# Reshaping an antibody interface on ApaG

A valine in a glycine-rich loop of the bacterial protein ApaG offers a greasy foothold between two glutamates. Our antibody Fv starts out lying across this loop and the neighbouring strands. Every structure and binding outcome here is a computed prediction, and none is a measurement.

Target sequence: MDHLDPNRLIKIDVVTRFLPEQSDQESHRFVFAYDITISNQLNQPVQLLSRRWVVTDGNEHVQEIEGEGVVGEQPVIQPNESYQYTSGTVLATRVGSMYGHYTMETASGERFDAPIPAFTLAQPNALH

Starting Fv: VH: EVQLVESGGGLVQPGGSLRLSCAASGYLILFSKVNWVRQAPGKGLEWVGRIYPFDGETQYSGKFKGRFTISADTSKNTAYLQMNSLRAEDTAVYYCAREKRGEGIGFDVWGQGTLVTVSS VL: DIQMTQSPSSLSASVGDRVTITCRSSQSLQRYLGGTKLEWYQQKPGKAPKLLIYKGSKLLSGVPSRFSGSGSGTDFTLTISSLQPEDFATYYCFQGLKGSWTFGQGTKVEIK

A model of the two together, with the target as the first chain:
């Protein structure tokens, strides 16, 4: 592969959900889940080492979250396979957004960041 | 302040059952794995198992498979350890512990423990 | 299961001494790209354990710098460079690979 950034061969799909049973409007607690699928299109294994998130709520308060792994794991994703996990966050507002990256390492030792494009967290009907 | 508090320990006869609770405050357990660790009097630490409360997925030490069941009630922010067919060697202090969220590292918050005594 | 064996089972030392505790695993704890799944815990009598070191050598925030961890593969070491009275405790290594996680049997450190 003549060019490149291995991050172009890591596909990240995000589906979000609002969790009403875990949320409480009177306490300004809005709980969201995000279901993430990470697909390895490289020709070698890749390991997820760490993550970094930037979370912005509806009042434009920004929180940065970083740590090793995801959900207590540092998965090795084989060529043409995917890893799926669910985690979540709590906002003080009915809407917000997230973006970030995963830091990955190939079996050959190349380390790179796989960016996660921004996505919206929203209580249903909060975007009218 | 993040806290875990175990309860439900006590005296039980061999063959009996007991349910321990691990009540969390200061954070939601929904997206954090909860672990159970025990320590017999004068002995070392022994990992029992864990649960991801979001989906209920569990993992157990092979020593406890079939006798102990870990569960969670996210509406009560509480995890449980159901112990059945208890034996004298199950006498121990039982701790619950949180894995630090999303970092895949050790148990950063522990409860104070609850004592289970299995004796006739 | 991965067996974790600590040495010594107990020791006595004076304030200011350098103390070394070893931990040996029955299998390599280097199963993934990067990282070692080895932790050290301190437990004082009547108290819950506390995490000191993770990934073999990384100090948890708030842990005094006199504590250090080293090693790789199957052989790991916890070192206290200058023993203090508050370091009187039992120390456990722990393997955190996927599967049935295990603690070492513990090393009791007593102050002379």
């Amino acid at each position: 592969m003549d060019h490149l950034d291995p991050n172009r061969l890591i596909k990240i799909d995000v589906v979000t959900r609002f969790l009403p049973e875990q949320s409480d409007q009177e306490s300004h607690r809005f709980v969201f889940a995000y279901d993430i699928t990470i697909s390895n299109q490289l020709n070698q294994p890749v390991q997820l080492l760490s993550r970094r998130w930037v979370v912005t709520d509806g009042n434009e308060h920004v929180q940065e979250i970083e740590g090793e792994g995801v959900v207590g794991e540092q998965p090795v994703i084989q060529p043409n396979e995917s890893y799926q996990y669910t985690s979540g966050t709590v906002l003080a507002t009915r809407v917000g957004s997230m973006y970030g990256h995963y830091t990955m390492e190939t079996a050959s030792g190349e380390r790179f960041d796989a960016p996660i494009p921004a996505f919206t967290l929203a209580q249903p009907n909060a975007l009218h | 302040e993040v806290q875990l508090v175990e309860s439900g320990g006590g005296l039980v006869q061999p063959g009996g059952s007991l349910r321990l609770s691990c009540a969390a405050s200061g954070y939601l357990i929904l997206f954090s794995k909860v672990n159970w660790v025990r320590q017999a009097p004068g002995k070392g630490l022994e990992w029992v198992g864990r649960i991801y409360p979001f989906d209920g997925e569990t993992q157990y030490s092979g020593k406890f498979k079939g006798r102990f069941t870990i569960s969670a009630d996210t509406s009560k922010n509480t995890a449980y350890l159901q112990m059945n067919s208890l034996r004298a060697e199950d006498t121990a202090v039982y701790y619950c512990a949180r894995e630090k969220r999303g970092e895949g590292i050790g148990f950063d918050v522990w409860g104070q423990g609850t004592l289970v005594t299995v004796s006739s | 299961d991965i067996q974790m064996t600590q040495s010594p089972s107990s020791l006595s030392a004076s304030v200011g001494d350098r103390v070394t505790i070893t931990c040996r695993s029955s299998q390599s704890l280097q199963r993934y790209l990067g990282g070692t799944k080895l932790e050290w815990y301190q437990q004082k009598p009547g108290k819950a354990p506390k995490l000191l070191i993770y990934k073999g050598s990384k100090l948890l925030s708030g842990v005094p710098s006199r504590f250090s961890g080293s090693g790789s593969g199957t052989d790991f070491t916890l070192t206290i460079s200058s023993l203090q009275p508050e370091d009187f405790a039992t120390y456990y290594c722990f393997q955190g690979l996927k599967g049935s996680w295990t603690f070492g049997q513990g090393t009791k450190v007593e102050i002379k």

Numbering runs sequentially along each chain. Each variant is built on and compared with the parent sequence, meaning the best design so far.

## 1. Heavy-chain L30I

Heavy-chain L30, in CDR-H1, rests against target Q22. Relative to the parent sequence, L30I makes the predicted interaction stronger. Isoleucine keeps that contact, and light-chain L33 now reaches target E105. The branched side chain may settle the loop slightly differently. We carry L30I forward.

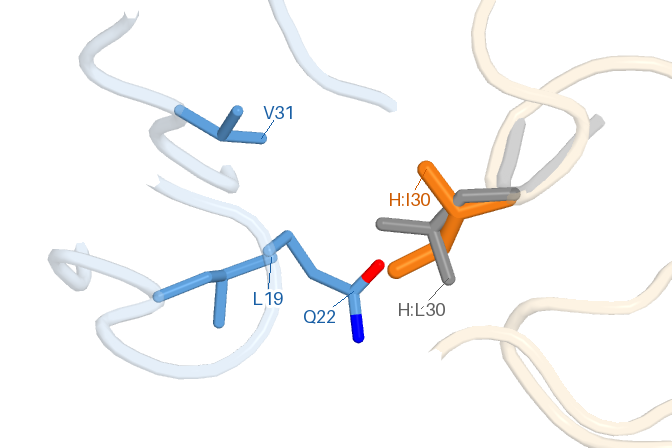
Heavy-chain L30I near target L19, Q22 and V31, with the old side chain gray, the new one orange and target residues blue. Dashes in these pictures mark polar contacts in a single prediction; the discussion ignores those that don't recur across predictions.

## 2. Heavy-chain Y52L

Heavy-chain Y52, in CDR-H2, lies against target V71 and hydrogen-bonds to the backbone of target T86. The Y52L variant is predicted to bind far worse than the parent sequence. It cannot be placed reliably, perhaps because leucine lacks both the ring and the hydroxyl. Tyrosine stays.

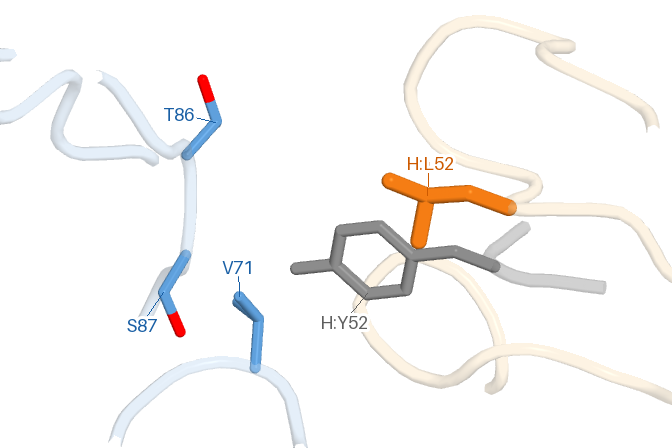
Heavy-chain Y52L near target V71, T86 and S87.

## 3. Light-chain Y32D

Light-chain Y32, in CDR-L1, only grazes target Q47, T106 and A107. Y32D is expected to leave binding about as it is. Aspartate finds no lasting partner, and heavy-chain F31 loses touch with target L19. The tyrosine seems to contribute little here, but remains.

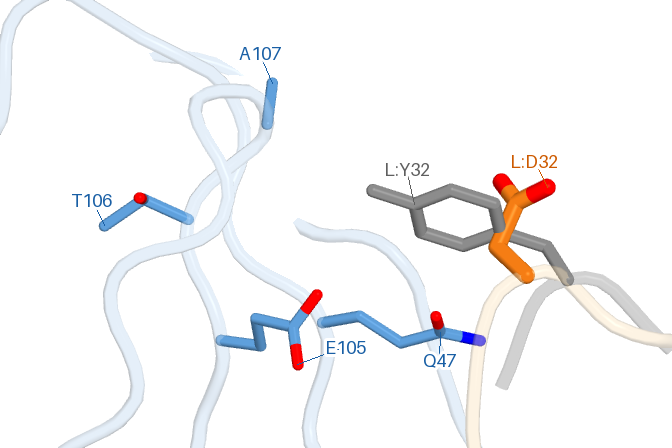
Light-chain Y32D near target Q47, E105, T106 and A107.

## 4. Heavy-chain F31T + light-chain K37N

Heavy-chain F31 covers target L19, A33, S87 and G88, while light-chain K37 forms a salt bridge with target E68. The predicted outcome is a large loss. No dependable binding arrangement emerges. A ring and a charge disappear together, so we cannot apportion the damage, and we drop both changes.

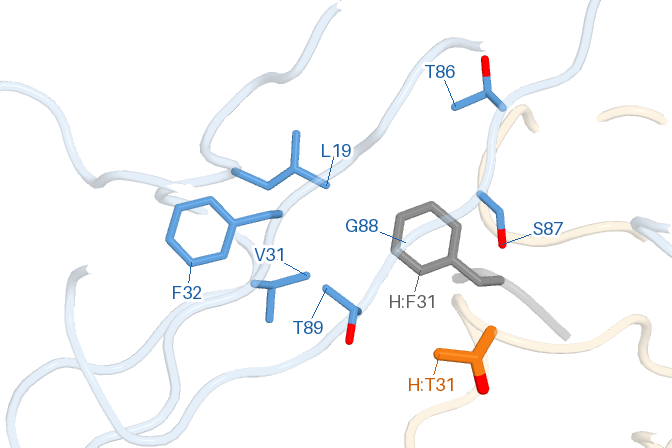
Heavy-chain F31T near target L19, V31, S87 and G88.

## 5. Heavy-chain F31L

This time only heavy-chain F31 changes, on its patch of target L19, A33, S87 and G88. Here F31L sharply lowers predicted binding. The variant's position on the target is uncertain, suggesting that hydrophobicity alone cannot replace a flat ring. Phenylalanine stays.

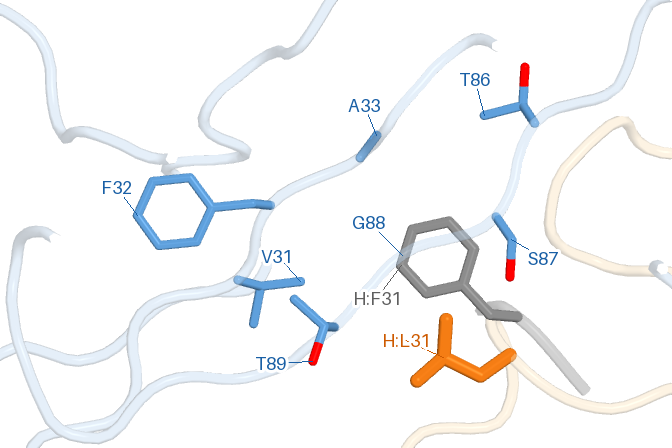
Heavy-chain F31L, laid onto the earlier design's pose, near target A33, S87 and G88.

## 6. Heavy-chain F54V

Heavy-chain F54, in CDR-H2, leans on target T86. With F54V in place, the binder is predicted to outperform the parent sequence. Valine preserves the contact, although light-chain L33 lets go of target E105. A compact side chain may fit more comfortably beside the threonine. F54V joins the parent sequence.

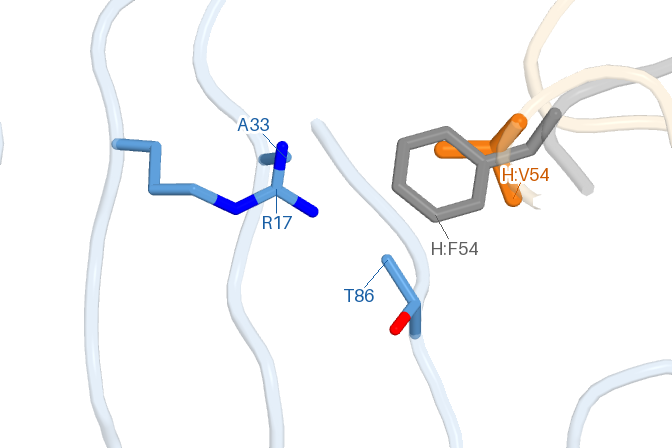
Heavy-chain F54V near target R17, A33 and T86.

## 7. Heavy-chain R101E

Heavy-chain R101, in CDR-H3, hydrogen-bonds to target S87 and the backbone of target G88. R101E makes the modelled interaction neither clearly stronger nor weaker. Glutamate still bonds to S87, and also rests on target V71 and bonds to its backbone. These uncharged partners apparently accept either charge. We keep arginine.

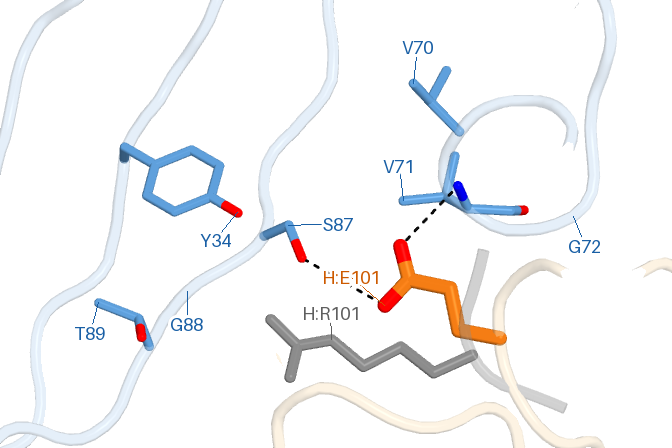
Heavy-chain R101E near target V71, S87 and G88.

## 8. Heavy-chain E103T + G104L

In CDR-H3, heavy-chain E103 forms a salt bridge with target R51, and heavy-chain G104 skims target E68 and G72. Next to the parent sequence, this variant is predicted to bind better.

Threonine gives up the bridge and only brushes the target, but leucine settles against target E68, G72, E73 and Q74. Light-chain Y32 also gains target P45. Even polar residues have carbon surfaces to pack against, so leucine plausibly fills empty space, though neither change is tested alone. Both go forward.

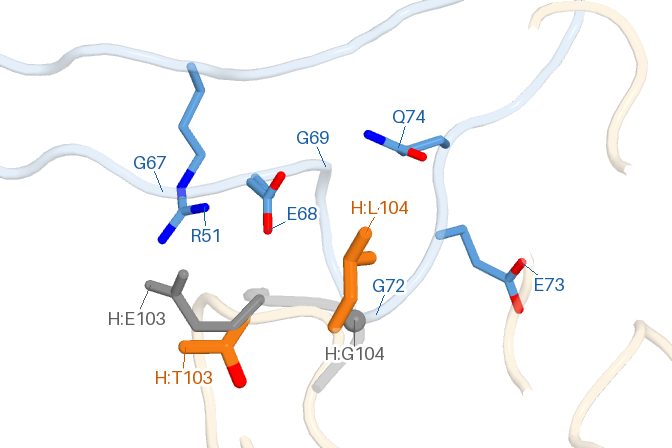
Heavy-chain E103T + G104L near target R51, E68, G72, E73 and Q74.

## 9. Heavy-chain T58I

Heavy-chain T58, in CDR-H2, has no consistent contact with the target. T58I is expected to leave binding essentially unchanged. Isoleucine makes none either, so the position is probably too distant to matter. The change is set aside.

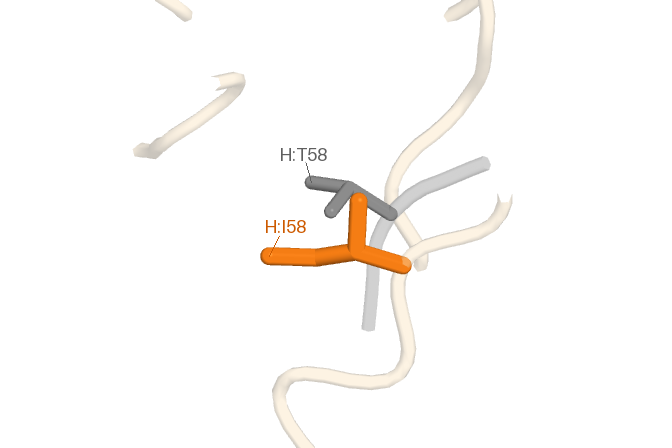
Heavy-chain T58I, with no target residue close enough to be drawn.

## 10. Light-chain G34S

Light-chain G34, in CDR-L1, has no regular partner on the target. The computed outcome of G34S is no appreciable change. Serine does hydrogen-bond to target Q47, but such a bond may merely replace one with water. Glycine stays.

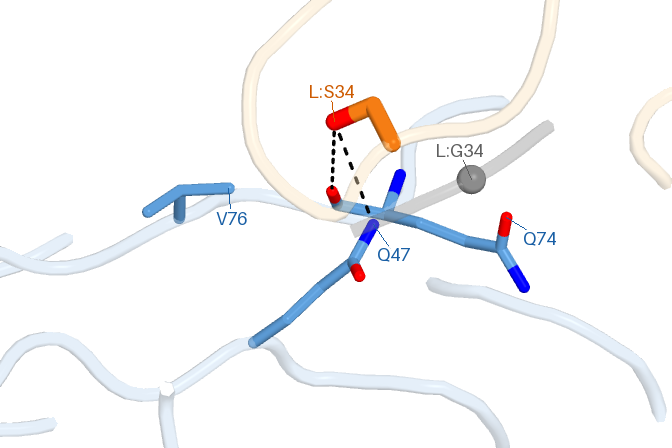
Light-chain G34S near target Q47, Q74 and V76, with the old binder laid onto the new pose.

## 11. Heavy-chain Y52L on the updated parent sequence

Heavy-chain Y52 now lies against target V71 and T86, still bonding to the T86 backbone. Here Y52L lowers predicted binding. Leucine scarcely reaches either residue, and a salt bridge gained between heavy-chain R50 and target E73 does not compensate. Tyrosine's reach and hydroxyl both seem to be missed, so we retain it.

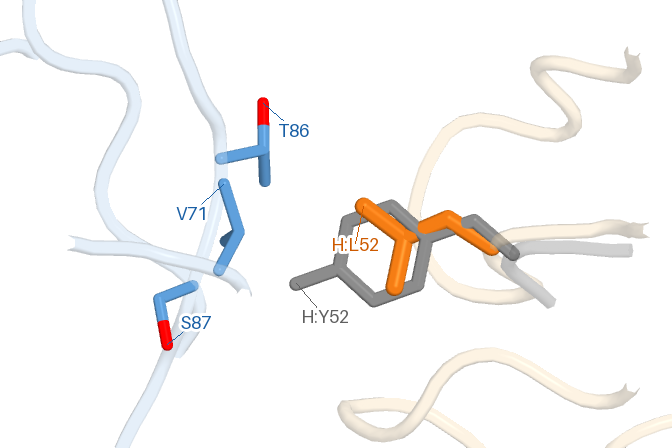
Heavy-chain Y52L near target V71, T86 and S87.

## 12. Heavy-chain F31I

Heavy-chain F31 now spans target L19, V31, A33, S87 and G88. With F31I in place, the binder is predicted to fall far short of the parent sequence. Isoleucine holds only G88. Like leucine, it seems unable to cover this broad patch, and we discard the change.

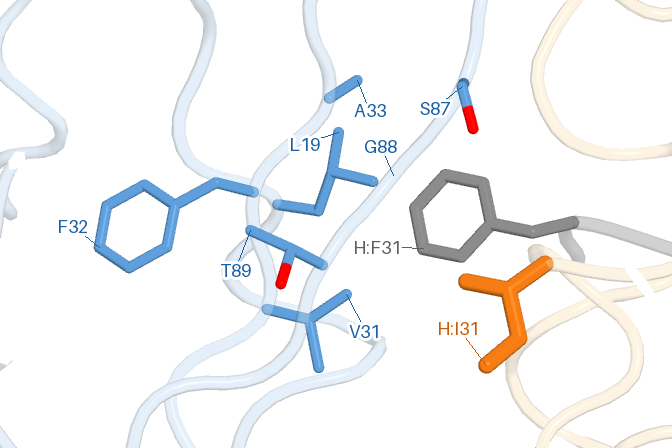
Heavy-chain F31I near target L19, V31, A33, S87 and G88.

## 13. Light-chain R31K

Light-chain R31, in CDR-L1, lightly touches target Q47 and E73. R31K leaves the predicted interaction about as strong as before. Lysine grazes target Q47 and Q74, while heavy-chain R101 loses its bond to target S87. Either positive side chain appears adequate at this edge, and arginine stays.

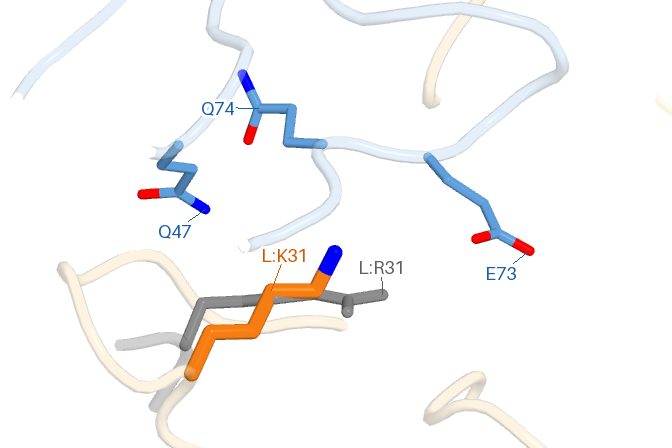
Light-chain R31K near target Q47, E73 and Q74.

## 14. Heavy-chain F31L + T103I

Heavy-chain F31 covers its patch from target L19 to G88, while heavy-chain T103 brushes target E68 and G72. This variant is predicted to bind worse than the parent sequence.

Leucine contacts only target G88 and T89, and isoleucine grazes E68. Heavy-chain L28 and K33 gain packing on target V31 and V71, respectively. However, heavy-chain G102 loses its backbone bond to target R51, heavy-chain R101 approaches that like charge, and light-chain Y32 leaves target P45. Earlier variants make the missing ring a likely cause, but T103I may contribute. Neither is kept.

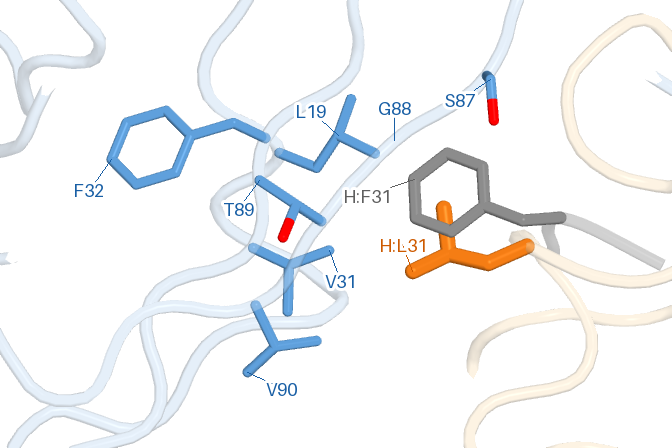
Heavy-chain F31L near target L19, V31, G88 and T89.

## 15. Heavy-chain V54T + light-chain K55H

Heavy-chain V54 rests on target T86, and light-chain K55, in CDR-L2, forms a salt bridge with target E68. The pair is expected to weaken binding greatly. Threonine keeps the T86 contact, but histidine, usually uncharged, hardly meets E68, which pairs with light-chain K58 instead. The displaced bridge or the added polarity at heavy-chain position 54 could be responsible. We drop both changes.

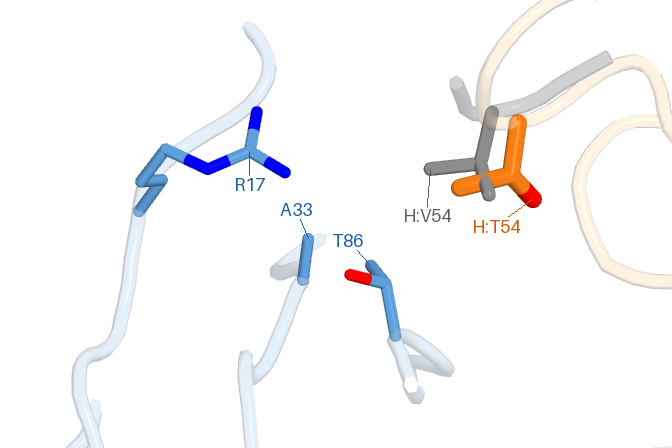
Heavy-chain V54T near target R17, A33 and T86.

## 16. Heavy-chain Y52F

Heavy-chain Y52 contacts target V71 and T86 and bonds to the T86 backbone. The predicted outcome of Y52F is a loss. The ring stays on V71, but both the packing and the bond to T86 vanish. Since only the hydroxyl is removed, that group probably matters in its own right. Tyrosine stays.

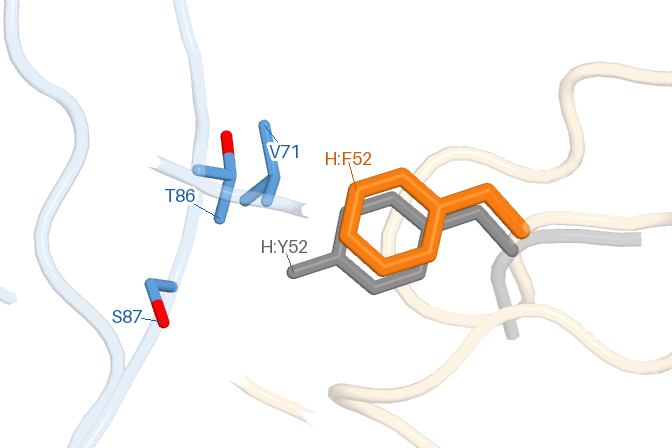
Heavy-chain Y52F near target V71, T86 and S87.

## What the predictions favor on ApaG

The best design carries heavy-chain L30I + F54V + E103T + G104L. It is predicted to bind far better than the starting Fv, with a confidently modelled interface.

Final Fv: VH: EVQLVESGGGLVQPGGSLRLSCAASGYLIIFSKVNWVRQAPGKGLEWVGRIYPVDGETQYSGKFKGRFTISADTSKNTAYLQMNSLRAEDTAVYYCAREKRGTLIGFDVWGQGTLVTVSS VL: DIQMTQSPSSLSASVGDRVTITCRSSQSLQRYLGGTKLEWYQQKPGKAPKLLIYKGSKLLSGVPSRFSGSGSGTDFTLTISSLQPEDFATYYCFQGLKGSWTFGQGTKVEIK

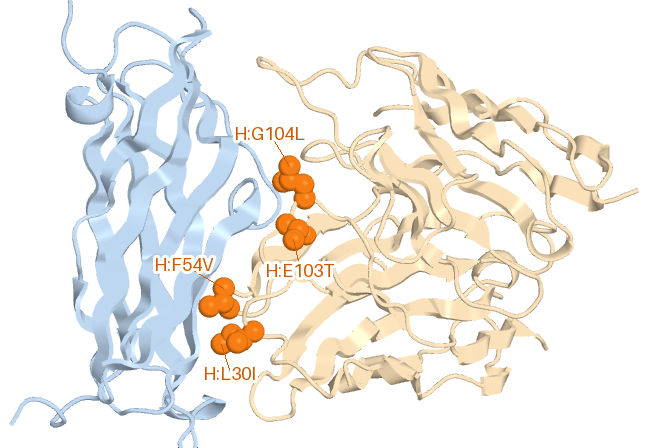
The final complex, with the target pale blue, the binder pale orange and side chains that differ from the start as orange spheres.

The predictions favor two aromatic anchors: heavy-chain F31 across target L19, V31, A33, S87 and G88, and heavy-chain Y52 on target V71, bonded to the T86 backbone. Around them, they favor compact hydrophobic side chains, with heavy-chain I30 at target Q22 and heavy-chain V54 at target T86. Heavy-chain L104, introduced together with T103, suits the loop from target E68 to Q74. A positive light-chain K55 facing target E68 looks worth preserving, although it is never changed alone.

Avoid smaller, nonaromatic residues at heavy-chain position 31, and avoid removing the ring or hydroxyl at heavy-chain position 52. Expect little predicted gain from the peripheral CDR-L1 changes tried here, or from adding bulk where the target is out of reach.